Interviewer: The target is Peptidase M23B from the Parcubacteria group, possibly a single domain: MRKIGPFLTAISPHSHKGPFRWAIDFLVPDGTIVLAAENGKVIELKENSNKWGASPKFRDLLNFVTVQHKDGEYSQYCHLSKLSVSNAGLRIGSLVKKGQTIATVGKTGWTDRDHLHFIVFRGDADPKNSFGFKSLRVKFE

The starting binder is an antibody Fv: VH: QVQLQQSGAELVKPGASVKISCKASGVTFTSYFMNWVKQRPGKGLEWIGQINPGLGFTNYNGKFKGKATLTADKSSSTAYMQLSSLSSEDSAVYFCAREVFDYPELRFDYWGQGTSVTVSS VL: DIQMTQTTSSLSASLGDRVTISCRASQDISNHLNWYQQKPDGTVKLLIYYASSLQSGVPSRFSGSGSGTDYSLTISNLEQEDIATYFCQQYRSSTYTFGGGTKLEIK

Computed backbone of the complex, before any changes:
Amino acid sequence: MRKIGPFLTAISPHSHKGPFRWAIDFLVPDGTIVLAAENGKVIELKENSNKWGASPKFRDLLNFVTVQHKDGEYSQYCHLSKLSVSNAGLRIGSLVKKGQTIATVGKTGWTDRDHLHFIVFRGDADPKNSFGFKSLRVKFE
Amino acid sequence: QVQLQQSGAELVKPGASVKISCKASGVTFTSYFMNWVKQRPGKGLEWIGQINPGLGFTNYNGKFKGKATLTADKSSSTAYMQLSSLSSEDSAVYFCAREVFDYPELRFDYWGQGTSVTVSS
Amino acid sequence: DIQMTQTTSSLSASLGDRVTISCRASQDISNHLNWYQQKPDGTVKLLIYYASSLQSGVPSRFSGSGSGTDYSLTISNLEQEDIATYFCQQYRSSTYTFGGGTKLEIK
Repeated sequence: MRKIGPFLTAISPHSHKGPFRWAIDFLVPDGTIVLAAENGKVIELKENSNKWGASPKFRDLLNFVTVQHKDGEYSQYCHLSKLSVSNAGLRIGSLVKKGQTIATVGKTGWTDRDHLHFIVFRGDADPKNSFGFKSLRVKFE
Repeated sequence: QVQLQQSGAELVKPGASVKISCKASGVTFTSYFMNWVKQRPGKGLEWIGQINPGLGFTNYNGKFKGKATLTADKSSSTAYMQLSSLSSEDSAVYFCAREVFDYPELRFDYWGQGTSVTVSS
Repeated sequence: DIQMTQTTSSLSASLGDRVTISCRASQDISNHLNWYQQKPDGTVKLLIYYASSLQSGVPSRFSGSGSGTDYSLTISNLEQEDIATYFCQQYRSSTYTFGGGTKLEIK
């Protein structure tokens, strides 16, 4: 484990591969406030699940929000509490400022512990990449 | 220079569908939302919806859900709008417009020339 | 939806005049407002964004003001090419709405 600011993080070698290799798991309790990493616009969200489990069958029960940034970059915030994006006053199309509250952490989807799964990515048109995106290495200041 | 070139005027029958295009040049197509706006003769502007061309996500005005379908082709830098089940109420000029944002600012900084759709029997 | 109202649908003025076009929102939009110009040939251009910021390439005789629910576009020293219809637009909500437009004519 290593720290980024006050947070402990984890590397998940089995799931953080290929397009996901630069994803970051922040080991934080359920209910932790999630802040936007940069100015952006909400383009995708799912928030109605309250189910989770430690098997792949829970993958589609994930709550998340995706934010589009300037210059074609995206960030995604996974394992969110039910309705926490709406409770922050946001919906698809909402503009967000860096540091603005956008959600809270909760166990949803394929997980076995309290954490925030965070990924920064852009589209990838490489036909060898079946996901159609690739993660970007994030620098924290 | 950014240019948005729309397809030509359409004359169509009630009940048919039409698909109009908006080709972007001078800009990275996948970096900006593309918006569609309707203007009936002597009426104001109505926002129809938008598409994120990079990932294909859409956001529609609820009034146009089921009427309009937005798609994009990254390889040709072209956004499309399909209008279905056409009626006389769909006769209008339709614009595409590029959206830029930098919180708290959001604006349609470039507009296509408009595409006239006429629905007549 | 946030309703945008431009109560003046048509306005006549003389060359060189200063004109003001009003736009009212049904709720506070916190300067999340743009102004567009539509020329008689149908072409549309952005003039003012974020209530008061001038778009690049737009003459400085155009200015925007207002806050909350009440906004204005001002054209000083009116010129012939300013014959157009002017629309306000809010983006405070994720469903964007436009005012009904104000058509400006020269006497």

How does it sit?

Designer: All structures and binding outcomes here are predictions, with no measurements behind them. Numbering is sequential along each chain; residues marked heavy or light are the antibody's, and the rest are the target's.

The antibody covers several strands and adjoining loops. Target Lys41 forms a salt bridge with heavy Glu99 and hydrogen bonds with heavy Gln50 and light Tyr96. Heavy Phe33 and Phe57 lie against target Ile43, and heavy Leu55 against target Tyr74 and Phe121. Heavy Phe101, heavy Tyr103 and light Tyr91 surround target Leu95.

Interviewer: Are heavy Tyr32Asn and light Tyr96Leu likely to strengthen binding?

Designer: Yes, the predicted gain is large, and both are kept. Heavy position 32, in CDR-H1, has no steady contact either way, while light Leu96, in CDR-L3, gives up the hydrogen bond to target Lys41. The contacts don't explain the improvement.

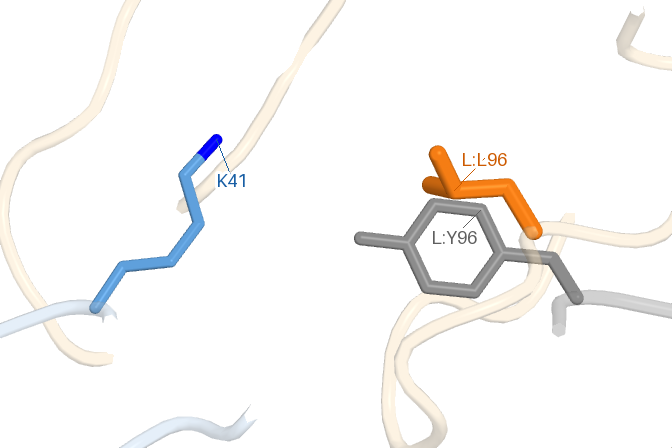
Light Tyr96Leu near target Lys41, with the old side chain gray, the new orange and target residues blue. Only one of the repeated predictions is pictured each time, with dashes for its possible hydrogen bonds; a bond that most other predictions lack is treated as absent in the text.

Interviewer: Would adding heavy Asn52Ser and Asn59Leu, in CDR-H2, hurt the grip?

Designer: No, they should improve it, and both carry forward. Heavy Ser52 hydrogen-bonds to target Gln68 instead of Tyr74. Heavy Leu59 keeps the contact with target Ile92, plausibly a better hydrophobic match. Heavy Asp102 also gains a hydrogen bond to target Asn39.

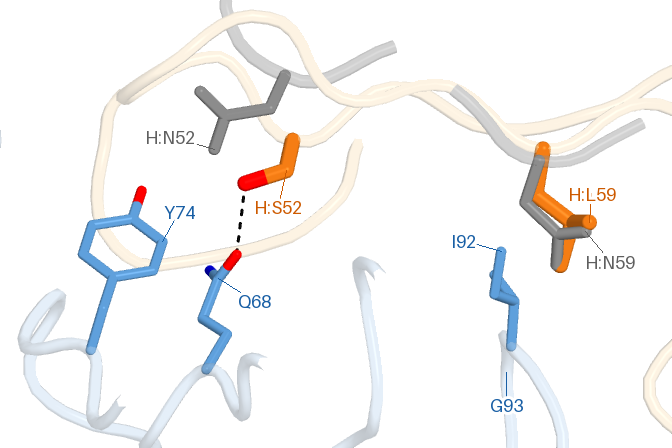
Heavy Asn52Ser and Asn59Leu with target Gln68, Tyr74 and Ile92.

Interviewer: With heavy Ser31Asp and Ser52Asp, is the candidate stronger or weaker than the best design so far?

Designer: Far weaker in prediction, with a different pose. Heavy position 31 loses its faint contact with target residues 68 to 72, and position 52 its bond to Gln68. Two new negative charges may be hard to accommodate there.

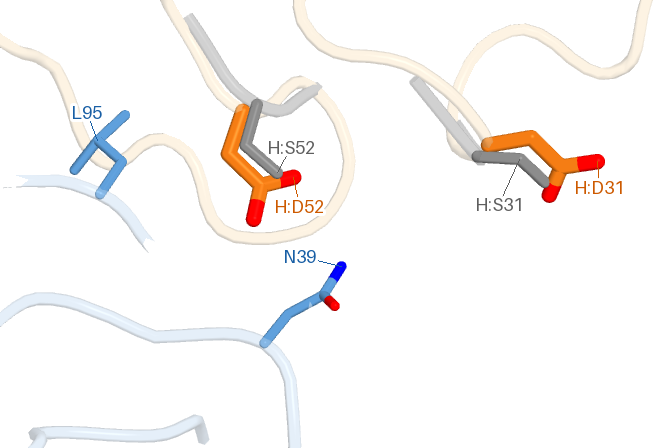
Heavy Ser31Asp and Ser52Asp with target Asn39 and Leu95, the old binder laid onto the new pose.

Interviewer: What consequence do heavy Phe57Tyr and Glu105Ile have?

Designer: Predicted binding weakens. Heavy Tyr57 still rests on target Ile43 and Glu44, adding a hydrogen bond to Glu44 and contact with Tyr74. Heavy position 105, in CDR-H3, stops brushing target Leu95. The interface looks richer, so contacts don't account for the loss.

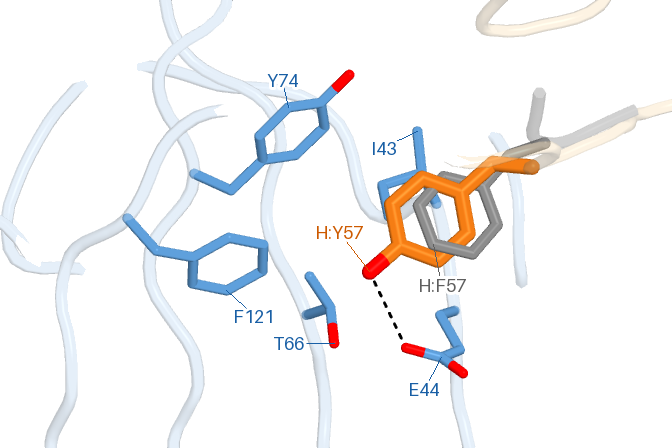
Heavy Phe57Tyr with target Ile43, Glu44 and Tyr74.

Interviewer: What happens to affinity with heavy Ser31Lys and Phe101Ile?

Designer: Predicted affinity falls sharply, and no reliable pose emerges. Heavy Phe101 normally spans target Gly40, Lys41, Gln68, His69, Lys70 and Leu95, which a branched isoleucine may cover poorly. Heavy Lys31 could also repel target Lys70.

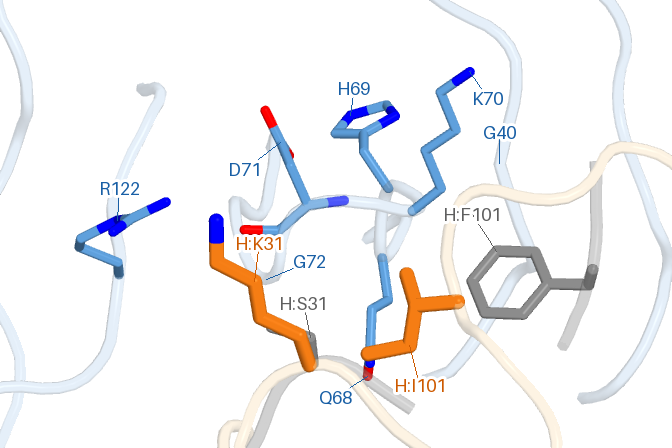
Heavy Ser31Lys and Phe101Ile near target Gln68 and Lys70, laid onto the earlier pose.

Interviewer: Is heavy Phe57Tyr with light Ser93Arg likely to strengthen binding?

Designer: No, it probably weakens it. The tyrosine again bonds to target Glu44, while light position 93 loses its slight contact with target Arg91, perhaps through charge repulsion. Two losses cast suspicion on the tyrosine, though neither isolates it.

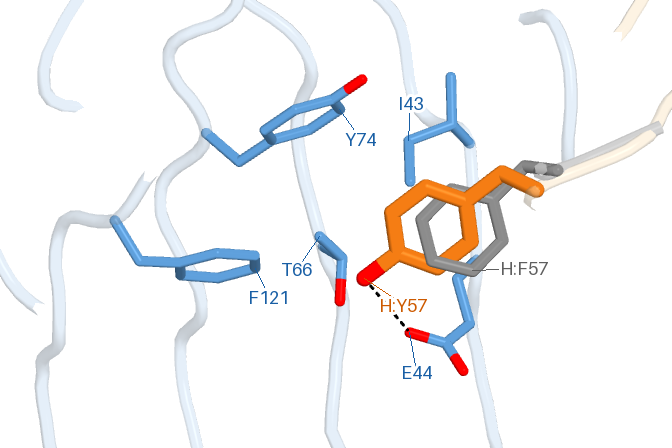
Heavy Phe57Tyr with target Ile43, Glu44 and Tyr74.

Interviewer: Would heavy Phe57Leu and Phe101Leu hurt the grip?

Designer: Yes, they are expected to weaken it. Heavy Leu57 preserves its contacts, but heavy Leu101 no longer reaches target Gln68, His69 or Lys70. Hydrogen bonds to target Asn39 and Ile92 also disappear. The missing ring at 101 seems the likelier cause.

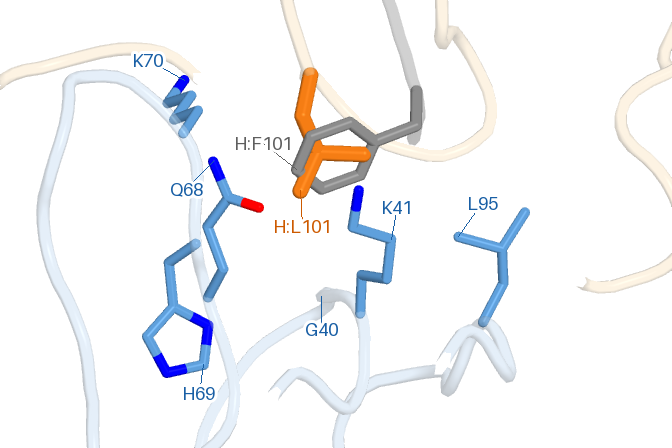
Heavy Phe101Leu with target Gly40, Lys41, Gln68 to Lys70 and Leu95.

Interviewer: Do heavy Phe57Pro and Leu106Glu make a stronger or weaker binder?

Designer: Stronger, as modelled, and this becomes the best design so far. Heavy Pro57 still contacts target Ile43 and Glu44 and may stiffen its loop. Heavy Glu106, in CDR-H3, trades contact with target Leu95 for a second salt bridge to Lys41. Either change could be responsible.

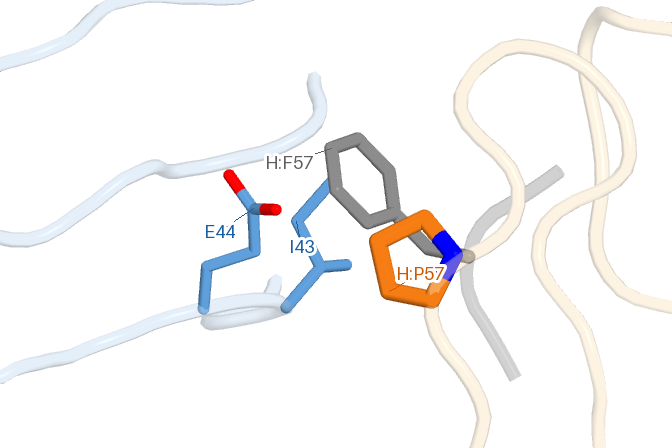
Heavy Phe57Pro with target Ile43 and Glu44.

Interviewer: What follows from heavy Ser52His and Leu55Asn?

Designer: Predicted binding becomes much weaker, with no dependable pose. Histidine may crowd the spot where heavy Ser52 bonds to target Gln68, and polar asparagine seems a poor substitute for leucine against the rings of target Tyr74 and Phe121.

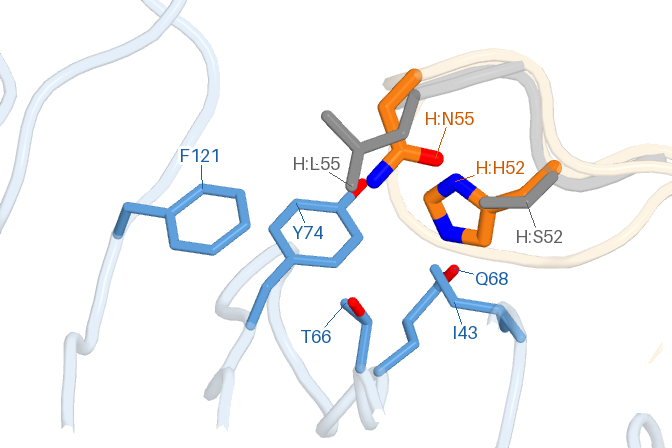
Heavy Ser52His and Leu55Asn near target Gln68, Tyr74 and Phe121, laid onto the earlier pose.

Interviewer: How does affinity respond to heavy Gly54Glu and Asp102Tyr?

Designer: It is predicted to drop steeply, and the placement becomes uncertain. Heavy Asp102 bonds to target Asn39 and forms a salt bridge with Lys70, which neutral tyrosine cannot replace. Heavy Gly54 only grazes target Tyr74, but its loop may need glycine's flexibility.

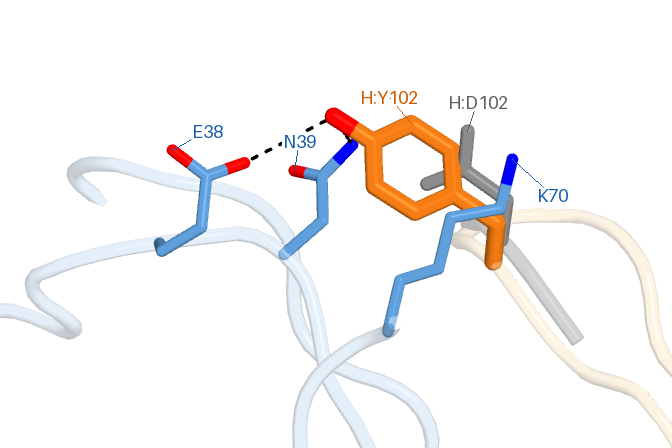
Heavy Asp102Tyr with target Glu38, Asn39 and Lys70.

Interviewer: Are heavy Leu59Met and Glu105Tyr likely to strengthen binding?

Designer: No, they probably weaken it greatly. Heavy Met59 keeps target Ile92 and adds Gly93, while heavy Tyr105 finds no steady partner. Heavy Phe101 loses target Gln68 and heavy Asp102 loses its bond to Asn39, suggesting a disturbed CDR-H3 despite new hydrogen bonds elsewhere.

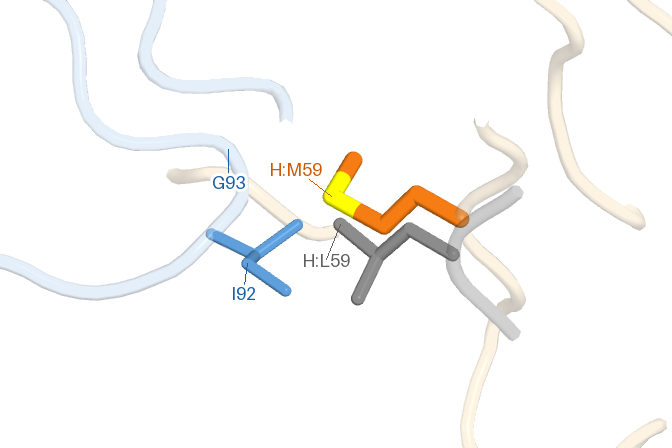
Heavy Leu59Met with target Ile92 and Gly93.

Interviewer: Would heavy Phe33Leu and Phe101Leu hurt the grip?

Designer: Yes, a weaker grip is predicted. Heavy position 33 loses target Ile43, and position 101 loses Gly40, His69 and Leu95. Both leucines retain target Lys41 and Gln68, but apparently cover too little of the surface the rings did.

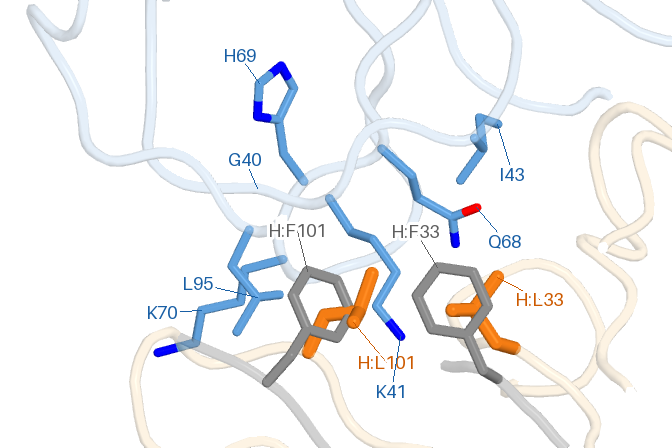
Heavy Phe33Leu and Phe101Leu with target Lys41, Ile43, Gln68 and Leu95.

Interviewer: Is the candidate with heavy Glu105Lys and light Ser94Tyr stronger or weaker?

Designer: Much weaker by prediction, without a trustworthy pose. Light Ser94 sits against target Arg91 and bonds to the Ile92 backbone, where tyrosine may not fit. Heavy Glu105 only skims target Leu95, but reversing its charge may be unfavorable facing this lysine-rich site.

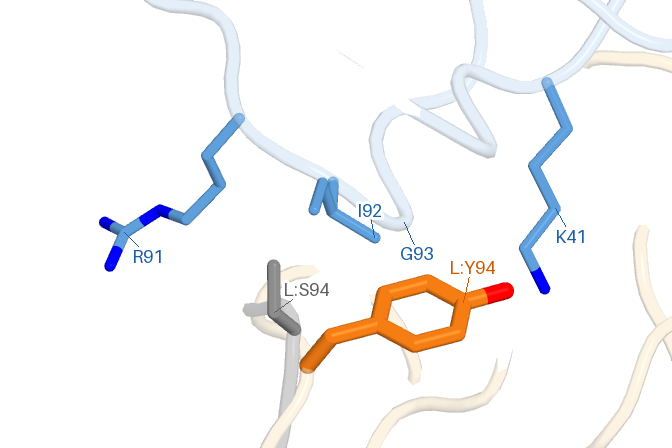
Light Ser94Tyr near target Arg91 and Ile92, laid onto the earlier pose.

Interviewer: What do heavy Phe33Met and Leu55Phe do to binding?

Designer: Computed binding becomes far weaker, and the pose shifts. Heavy Met33 loses target Lys41. Heavy Phe55 keeps target Phe121 but leaves Tyr74 for Ile43, Thr66 and Phe133, while heavy Ser31 and Ser52 lose their bonds to Gln68. The larger ring may push the antibody out of position.

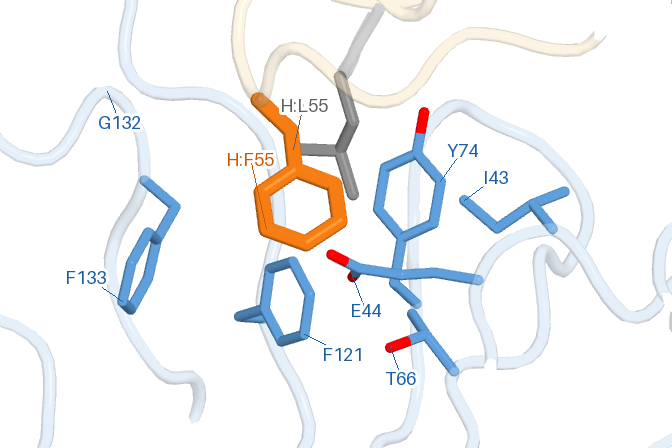
Heavy Leu55Phe with target Ile43, Thr66, Tyr74, Phe121 and Phe133.

Interviewer: What happens to affinity on reverting with heavy Asn32Tyr and Leu59Asn?

Designer: Predicted affinity falls. Their own contacts, with target Gln68 and Ile92, persist, but neighbors heavy Ser31 and light Ser94 lose hydrogen bonds to those same residues. At least one of the earlier changes seems useful, perhaps indirectly.

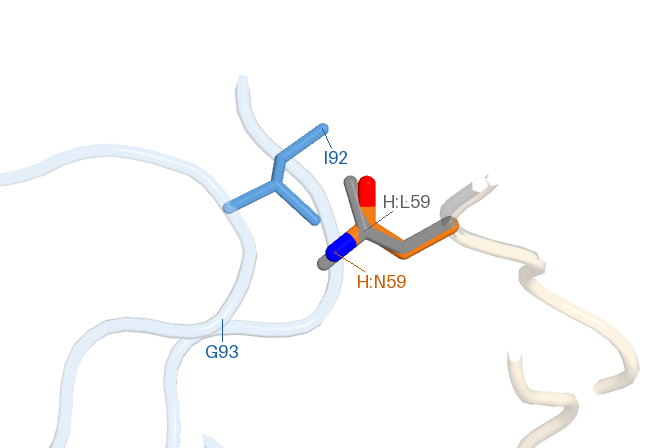
Heavy Leu59Asn with target Ile92 and Gly93.

Interviewer: Are heavy Tyr103Trp and Glu105Met likely to strengthen binding?

Designer: No, a large loss is predicted. Tryptophan meets the same target residues as tyrosine: Asn39, Leu95, Val96 and Lys97. Heavy Met105 has no steady contact. As in the candidate with heavy Tyr105, heavy Phe101 loses target Gln68 and heavy Asp102 its bond to Asn39, hinting that Glu105 supports the loop.

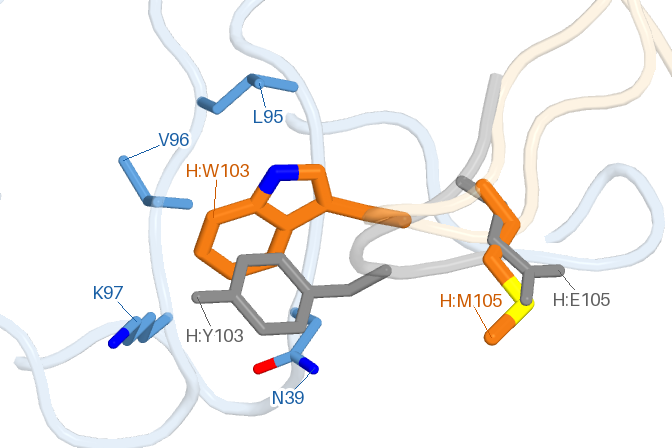
Heavy Tyr103Trp and Glu105Met with target Asn39 and Leu95 to Lys97, the old binder laid onto the new pose.

Interviewer: Would heavy Leu59Tyr and Phe101Ser hurt the grip?

Designer: Yes, the modelled grip weakens severely. Heavy Tyr59 still meets target Ile92, though light Ser94 loses its bond there. Heavy Ser101 merely brushes target Lys70 and Leu95, probably leaving a gap where the ring lay.

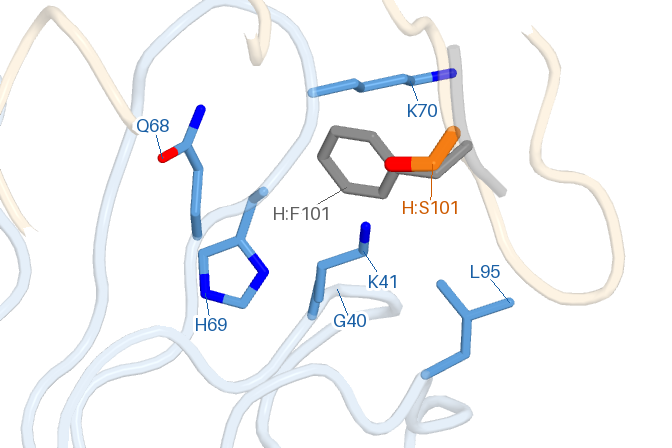
Heavy Phe101Ser with target Gly40, Lys41, Gln68 to Lys70 and Leu95.

Interviewer: Which design is best overall?

Designer: The one carrying heavy Tyr32Asn, Asn52Ser, Phe57Pro, Asn59Leu and Leu106Glu, plus light Tyr96Leu. It is predicted to bind far better than the start, with moderate confidence in its interface: VH: QVQLQQSGAELVKPGASVKISCKASGVTFTSNFMNWVKQRPGKGLEWIGQISPGLGPTLYNGKFKGKATLTADKSSSTAYMQLSSLSSEDSAVYFCAREVFDYPEERFDYWGQGTSVTVSS VL: DIQMTQTTSSLSASLGDRVTISCRASQDISNHLNWYQQKPDGTVKLLIYYASSLQSGVPSRFSGSGSGTDYSLTISNLEQEDIATYFCQQYRSSTLTFGGGTKLEIK

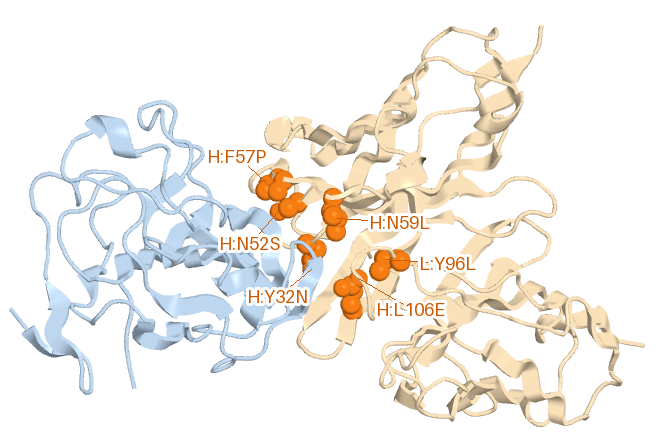
The final complex, target pale blue and binder pale orange, with changed side chains as orange spheres.

Interviewer: What does this target want from a binder?

Designer: Changes came in pairs, so individual preferences are inferences. The predictions favor acidic partners for the target's lysines: heavy Glu99 and Glu106 for Lys41, supported by heavy Gln50, and heavy Asp102 for Lys70. They favor aromatic rings at heavy 33, 101 and 103 and light 91, covering target Ile43, Gln68 and Leu95.

Around these, they favor compact nonpolar side chains: heavy Leu55 against target Tyr74 and Phe121, heavy Pro57 against Ile43, and heavy Leu59 against Ile92. Small serines at heavy 31 and 52 and light 94 accompany the hydrogen bonds to target Gln68 and Ile92.

The predictions argue against shrinking heavy Phe101, putting bulk or charge in place of those serines, or replacing heavy Glu105, although it hardly meets the target. An added contact alone is no reason to expect tighter binding.